Mutating a minibinder against a Mut7-C RNAse domain

The target is a Mut7-C RNAse domain-containing protein from Syntrophobacteraceae.

Target sequence: MSERPSPEKRFVVDIMLGKVAKWLRILGFDARCLRVDSSAQVTRFREEGRIIVTRRRQWCGSTGVFCLTSNDPSEQLKELIAAVPIRLEELRPLRRCILCNLDLEVLPRDRVFGRVPDFVFETNECFHHCPGCGRIYWPGTHLVRMVERMRRELNWSG

Starting binder: MTEEEYNEEVYDRLEELKDEAKSGILDSDTFLALLMAVIENGDYSKEIRAEAYQMRYMWQLLN

Predicted complex (target, then binder):
């Protein structure tokens, strides 16, 4: 009981990078997505311990701010993973709602029946839901393949 | 060919279609219609139909 995990990385992602924010949530990170318009905001988010992600050059060079250069979301995500860095052992898929950024909660199977197609229900034992929007998530083959593909494409080693 | 091997081949083909949709070679609406065709086809295993379903689900969340 003497060990505590390191604080999880938390992000504020400039609204122009909305797909990067969604990917960070898929990977399990708290990623707020909003317009970053002022130095006061930057200071406040840094004080909250959040990593700030933007393409706006006026914030580049500030401590805790990562500026992404590519216009392509896949390349933007690769850039961010390398620059922070984000390590493979930090990933927590099925932790965050992709849309709401809320922690997902375990959903008992008796509450899932009829809310997904039978073939999804029959092929998965564990389900989660967002307490805000009600969206259901599960560790299906596709989600696993998405994460594994990203691992290969980035040559991610833990 | 085992069922698992067959499923993996179908998953790879679906992934190729997704890549084509992402690059713009394949129209996004056409891609989603192809996924629905798999989802609705009872001749496919429940595992394949579940894969296509989750692929469509995640696509719509990300795009």
């Amino acid at each position: 009981m003497s060990e505590r995990p390191s604080p999880e990385k938390r992000f504020v992602v400039d609204i122009m990078l909305g797909k990067v924010a969604k990917w960070l949530r898929i990977l399990g990170f708290d990623a707020r997505c909003l317009r970053v318009d002022s130095s006061a905001q930057v200071t406040r988010f840094r004080e909250e311990g959040r990593i700030i992600v933007t393409r706006r050059r006026q914030w580049c060079g500030s401590t805790g701010v990562f500026c992404l250069t590519s216009n392509d979301p896949s390349e933007q995500l690769k850039e961010l993973i390398a620059a922070v860095p984000i390590r493979l052992e930090e990933l927590r898929p099925l932790r965050r709602c992709i849309l709401c950024n809320l922690d997902l909660e375990v959903l008992p199977r008796d509450r899932v029946f009829g809310r997904v197609p039978d073939f999804v229900f029959e092929t998965n034992e564990c389900f989660h839901h967002c307490p805000g929007c009600g969206r259901i998530y599960w560790p299906g083959t596709h989600l696993v393949r998405m994460v594994e593909r990203m691992r290969r494409e980035l040559n991610w080693s833990g | 060919m085992t069922e698992e091997e067959y499923n993996e081949e179908v998953y790879d083909r679906l992934e190729e279609l997704k890549d084509e949709a992402k690059s713009g070679i394949l129209d996004s609406d056409t891609f989603l219609a192809l996924l629905m065709a798999v989802i609705e086809n009872g001749d496919y295993s429940k595992e394949i139909r579940a894969e296509a379903y989750q692929m469509r689900y995640m696509w719509q969340l990300l795009n």

All structures and binding outcomes here are computer predictions rather than measurements.

Step 1. Q: If we make L62R in the starting binder, do we lose predicted affinity?

A: Yes, predicted affinity falls, so the start remains the running best. Leu62, ending the binder's third helix, rests against target Trp23 and Ile26. Arginine keeps these contacts and adds target Met146, but its charge probably suits this greasy patch poorly.

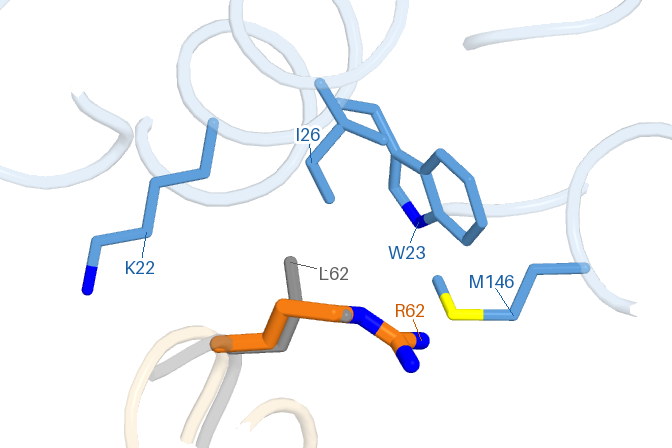
L62R, with the old side chain in gray, the new in orange, and target Lys22, Trp23, Ile26 and Met146 in blue. Each close-up shows one of several predicted models, with close polar atoms joined by dashes; the text goes by what most predictions agree on, which may be fewer bonds.

Step 2. Q: In brief, what is the expected effect of L61E/N63D on binding?

A: It is expected to diminish binding greatly, and is dropped. Binder Leu61 lies against target Ile98, Leu99 and Arg135. Glutamate gains a salt bridge with Arg135 but puts charge beside the hydrophobic pair. At the binder's tail, Asp63 loses asparagine's hydrogen bond to target Lys19. Either change could be responsible.

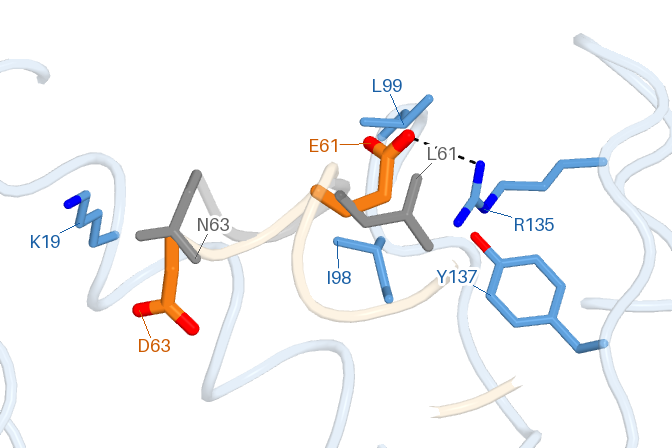
L61E/N63D with target Lys19, Ile98, Leu99, Arg135 and Tyr137.

Step 3. Q: Would E51R tighten or loosen the modelled grip on the target?

A: Loosen it sharply in the model, so Glu51 stays. From the binder's third helix, this glutamate touches target Thr141 and hydrogen-bonds to target His142. Arginine bonds to Thr141 instead, loses His142 and brings positive charge near target Arg145, which likely repels it.

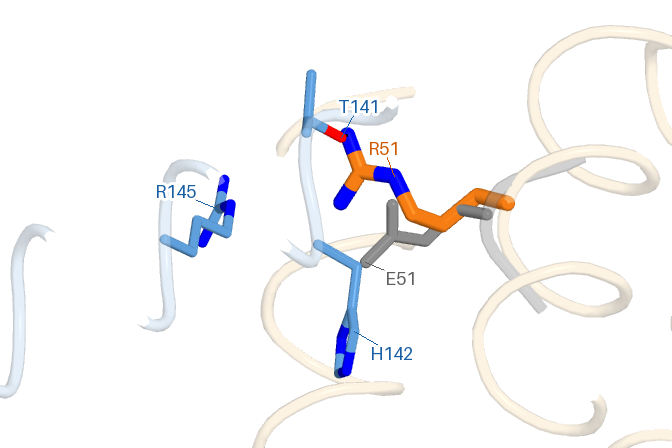
E51R with target Thr141, His142 and Arg145.

Step 4. Q: Does Y11D/Q54L render the binder less effective at binding, as predicted?

A: Yes, it is predicted to be less effective, and is discarded. Binder Gln54 hydrogen-bonds to the backbone of target Trp138, His142 and Leu143, which leucine's side chain cannot do. In the first helix, Asp11 trades tyrosine's packing against target Thr141 and Arg145 for a salt bridge to Arg145, while binder Glu8 and Asp12 lose theirs. The cost cannot be assigned to either mutation.

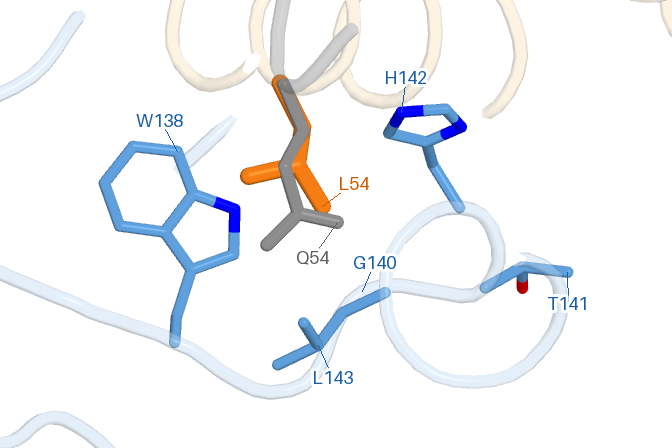
Q54L with target Trp138, Gly140, Thr141, His142 and Leu143.

Step 5. Q: Rank E8L/K18E against the running best: which is predicted to bind more strongly?

A: The variant appears stronger and becomes the running best. Both positions are in the binder's first helix. Leu8 gives up glutamate's salt bridge with target Arg145, and binder Glu15 switches to that arginine from target Arg149. Glu18 only grazes target His142, where lysine packed, but removes a positive charge near Arg149. That relief may explain the gain, though neither mutation is tested alone.

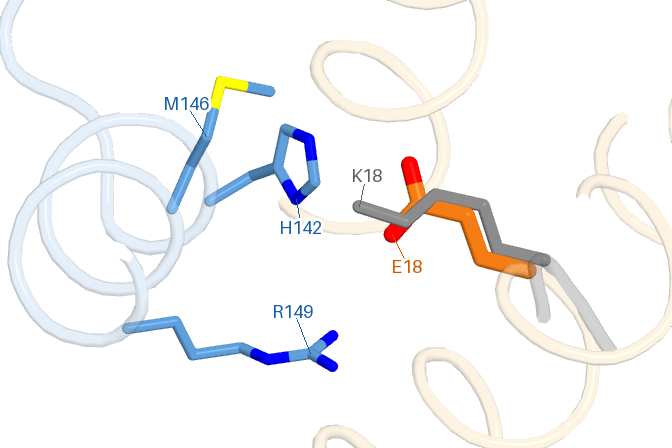
K18E with target His142, Met146 and Arg149.

Step 6. Q: Does A50L/L61I bring about stronger predicted binding than the running best?

A: No, predicted binding weakens greatly, and both are dropped. Binder Ala50 sits against target Phe119 and Val120, and leucine extends to Thr123. Ile61 keeps leucine's contacts and adds target Tyr137. These additions do not explain the loss, though extra bulk at 50 or altered branching at 61 may strain the fit.

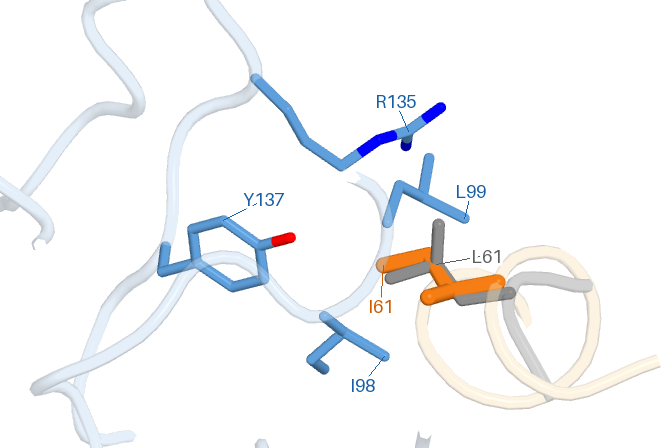
L61I with target Ile98, Leu99, Arg135 and Tyr137.

Step 7. Q: If we make E47H, do we lose predicted affinity?

A: No, predicted affinity is about the same, and the running best stands. Early in the binder's third helix, either side chain leans on target Thr123, suggesting that this contact does not need a negative charge.

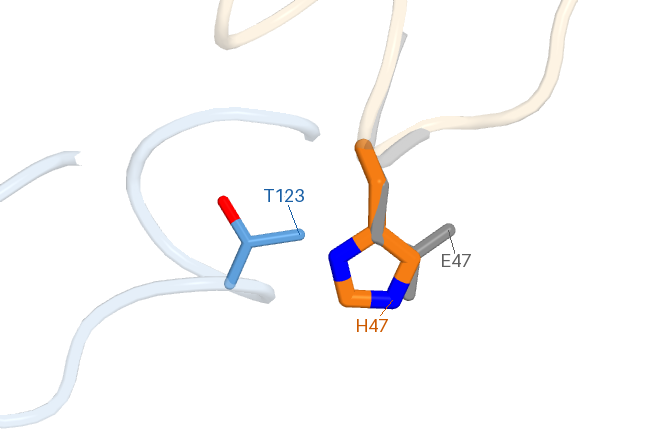
E47H with target Thr123.

Step 8. Q: Briefly, what is the expected effect of L8V on binding?

A: It is expected to have little effect, so Leu8 stays. Leucine and valine both merely brush target Arg145, and trimming such a peripheral binder side chain presumably removes little of use.

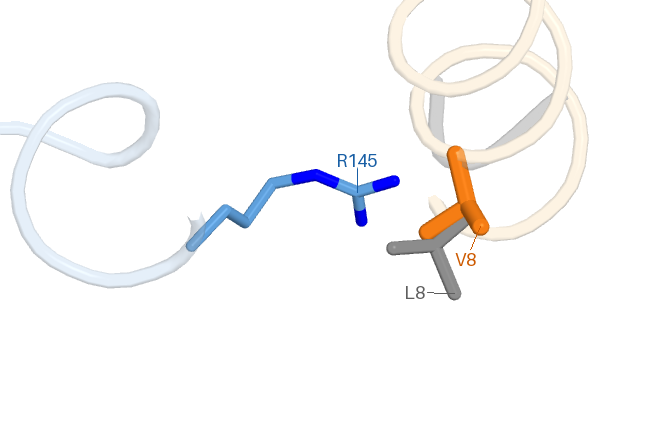
L8V with target Arg145.

Step 9. Q: Would M58E tighten or loosen the modelled grip?

A: Loosen it greatly in the model, so methionine is retained. Binder Met58, in the third helix, nestles among target Ile26, Ile98, His142 and Met146. Glutamate offers only a hydrogen bond to His142, and binder Gln54 loses its backbone bonds to His142 and Leu143. This largely hydrophobic pocket seems to need nonpolar filling.

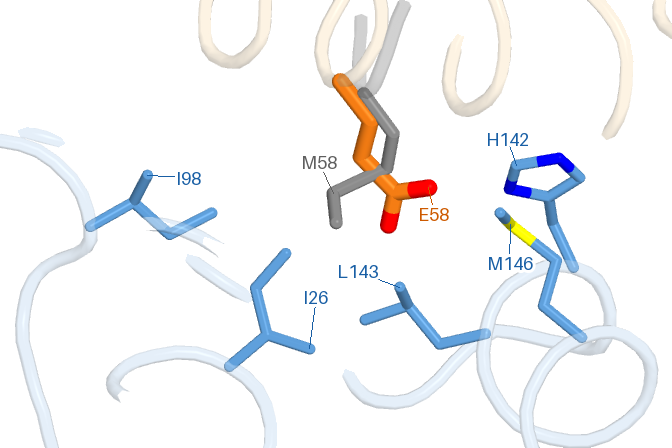
M58E with target Ile26, Ile98, His142, Leu143 and Met146.

Step 10. Q: Does K46E render the binder less effective in the prediction?

A: No, it is predicted to be about equally effective, and is not adopted. Lys46, starting the binder's third helix, touches target Phe119 and Thr123 and forms a salt bridge with Glu122. Glutamate keeps only the Phe119 contact, so the bridge apparently contributes little.

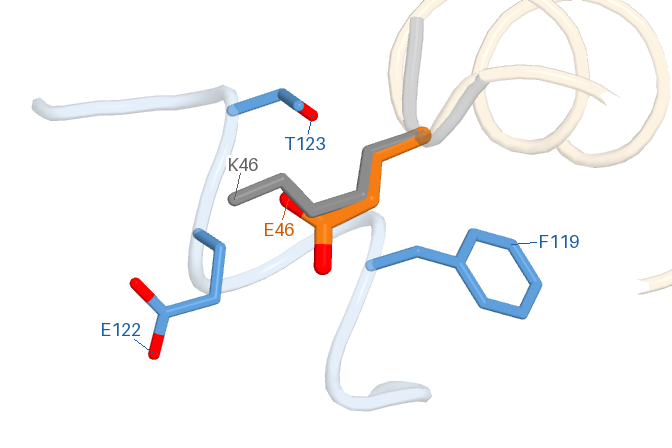
K46E with target Phe119, Glu122 and Thr123.

Step 11. Q: Rank E15W against the running best: which should bind more strongly?

A: The running best is predicted to bind more strongly, and stays. Tryptophan replaces binder Glu15's salt bridge to target Arg145 with packing, and binder Tyr11 loses touch with target Thr141. Charge pairing seems more useful here than a large ring.

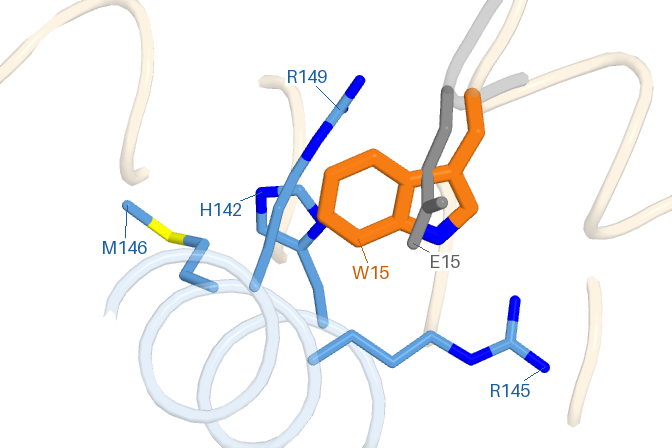
E15W with target His142, Arg145, Met146 and Arg149.

Step 12. Q: Does A50S/Q54M bring about stronger predicted binding than the running best?

A: No, predicted binding weakens, and the pair is discarded. Binder Ser50 keeps alanine's contacts and adds a hydrogen bond to target Thr123. Met54 still touches target Trp138, His142 and Leu143 but lacks glutamine's bonds to their backbone. That is a plausible cause, although serine may share the blame.

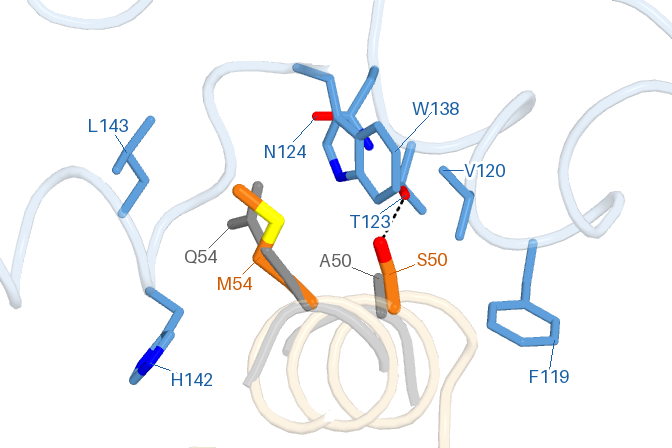
A50S/Q54M with target Phe119, Val120, Thr123, Trp138, His142 and Leu143.

Step 13. Q: If we make K46E/E51K, do we lose predicted affinity?

A: Yes, predicted affinity falls steeply, and neither is kept. Binder Glu46 again loses the bridge to target Glu122, which was harmless alone, so suspicion falls on Lys51. It abandons target Thr141 and His142 and, like arginine earlier, places positive charge near target Arg145.

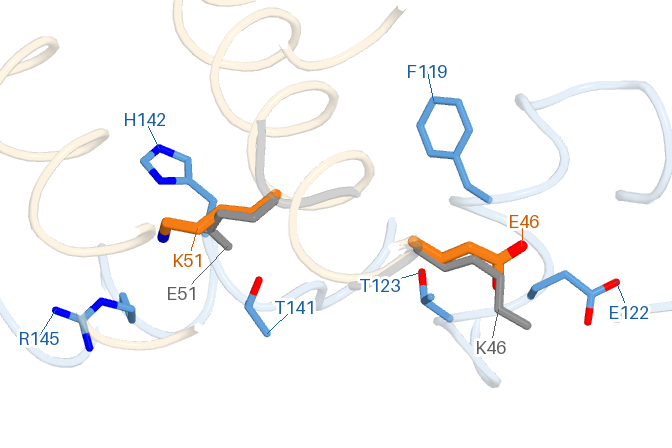
K46E/E51K with target Phe119, Glu122, Thr123, Thr141, His142 and Arg145.

Step 14. Q: In short, what is the expected effect of L62V on binding?

A: It is expected to change little, and Leu62 stays. Valine only skims target Lys22, Trp23 and Ile26, where leucine packs, while binder Leu61 gains contact with target Tyr137. Given the arginine result, avoiding positive charge at 62 may matter more than close packing.

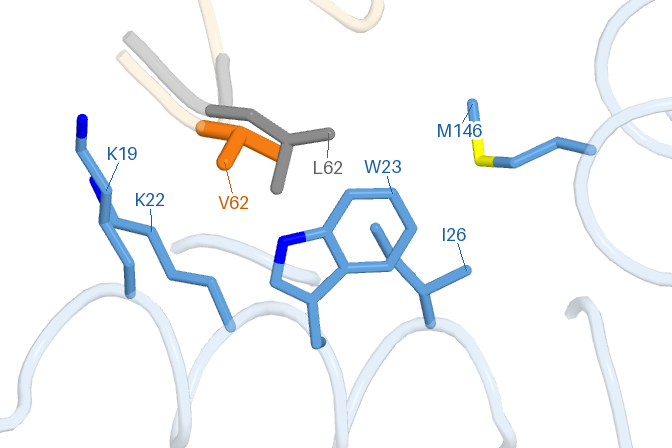
L62V with target Lys19, Lys22, Trp23, Ile26 and Met146.

Step 15. Q: Would R49S/Q54N tighten or loosen the modelled grip?

A: Loosen it greatly in the model, so both are dropped. Binder Ser49 still touches target Phe119, as arginine does. Asn54 keeps an amide but is shorter than glutamine, loses the backbone hydrogen bonds and touches only target Trp138. Reach probably matters, though the effect of Ser49 is not separated out.

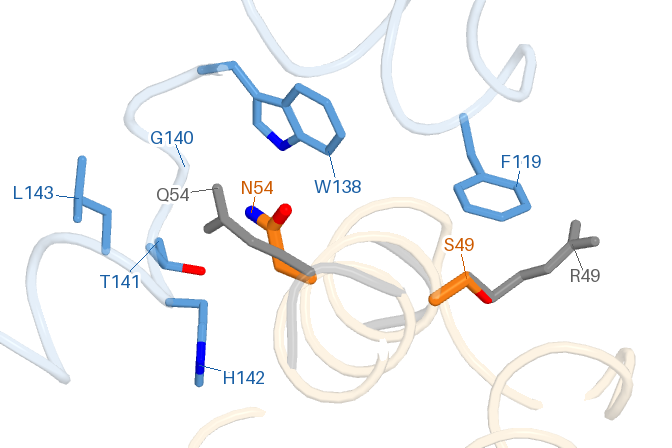
R49S/Q54N with target Phe119, Trp138, Gly140, Thr141, His142 and Leu143.

Step 16. Q: Does E51F render the binder less effective in the prediction?

A: No, it is predicted to be more effective, and becomes the running best. Binder Phe51 gives up glutamate's hydrogen bond to the target His142 backbone but lies against Thr141, His142 and Arg145. An aromatic face can pair favorably with histidine and arginine, without the repulsion inferred for positive residues here. Binder Glu18 also gains a salt bridge with target Arg149, and binder Glu15 now touches that arginine.

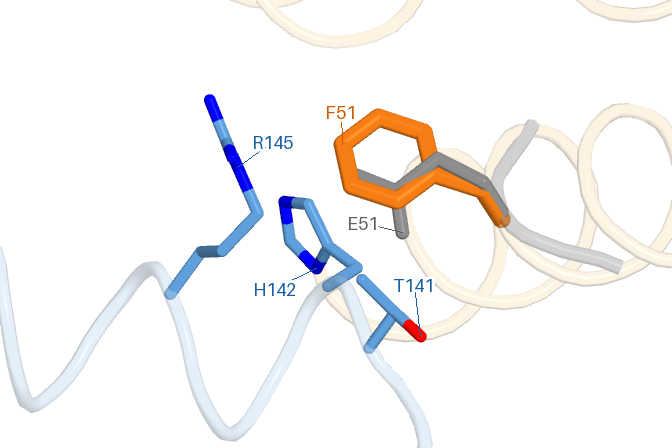
E51F with target Thr141, His142 and Arg145.

The overall best design carries E8L/K18E/E51F and is predicted to bind far more strongly than the start.

Final binder: MTEEEYNLEVYDRLEELEDEAKSGILDSDTFLALLMAVIENGDYSKEIRAFAYQMRYMWQLLN

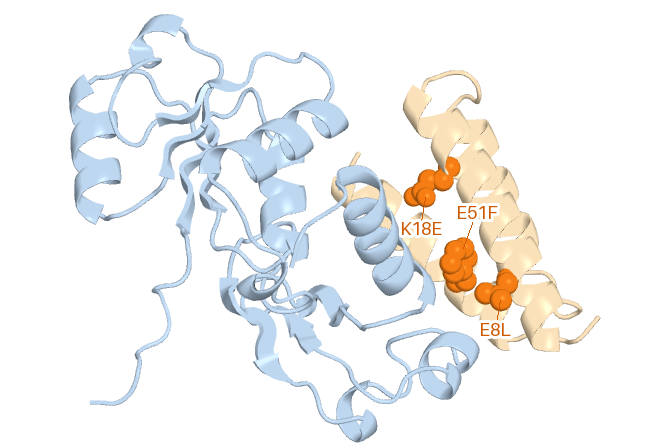
The final complex, with the target pale blue, the binder pale orange and side chains that differ from the start as orange spheres.

The predictions favor an interface carried by the binder's third helix. They favor nonpolar Met58 in the pocket around target Ile26, Ile98 and Met146, and aromatic Phe51 against target Thr141, His142 and Arg145. Leucine or valine serves at binder position 62, beside target Trp23. Gln54, bonding to the target backbone, small Ala50 and hydrophobic Leu61 also look worth keeping, although they are changed only in double mutants. Binder Tyr53 and Tyr57 flank target Trp138 but are untested.

In the first helix, the predictions favor acidic residues facing target Arg145 and Arg149, with the clearest support for binder Glu15. Binder positions 8, 46 and 47 tolerate the single mutations tried. The predictions argue against positive charge at binder positions 51 and 62, glutamate at 58, tryptophan at 15, and probably any side chain at 54 that cannot hydrogen-bond to the target backbone.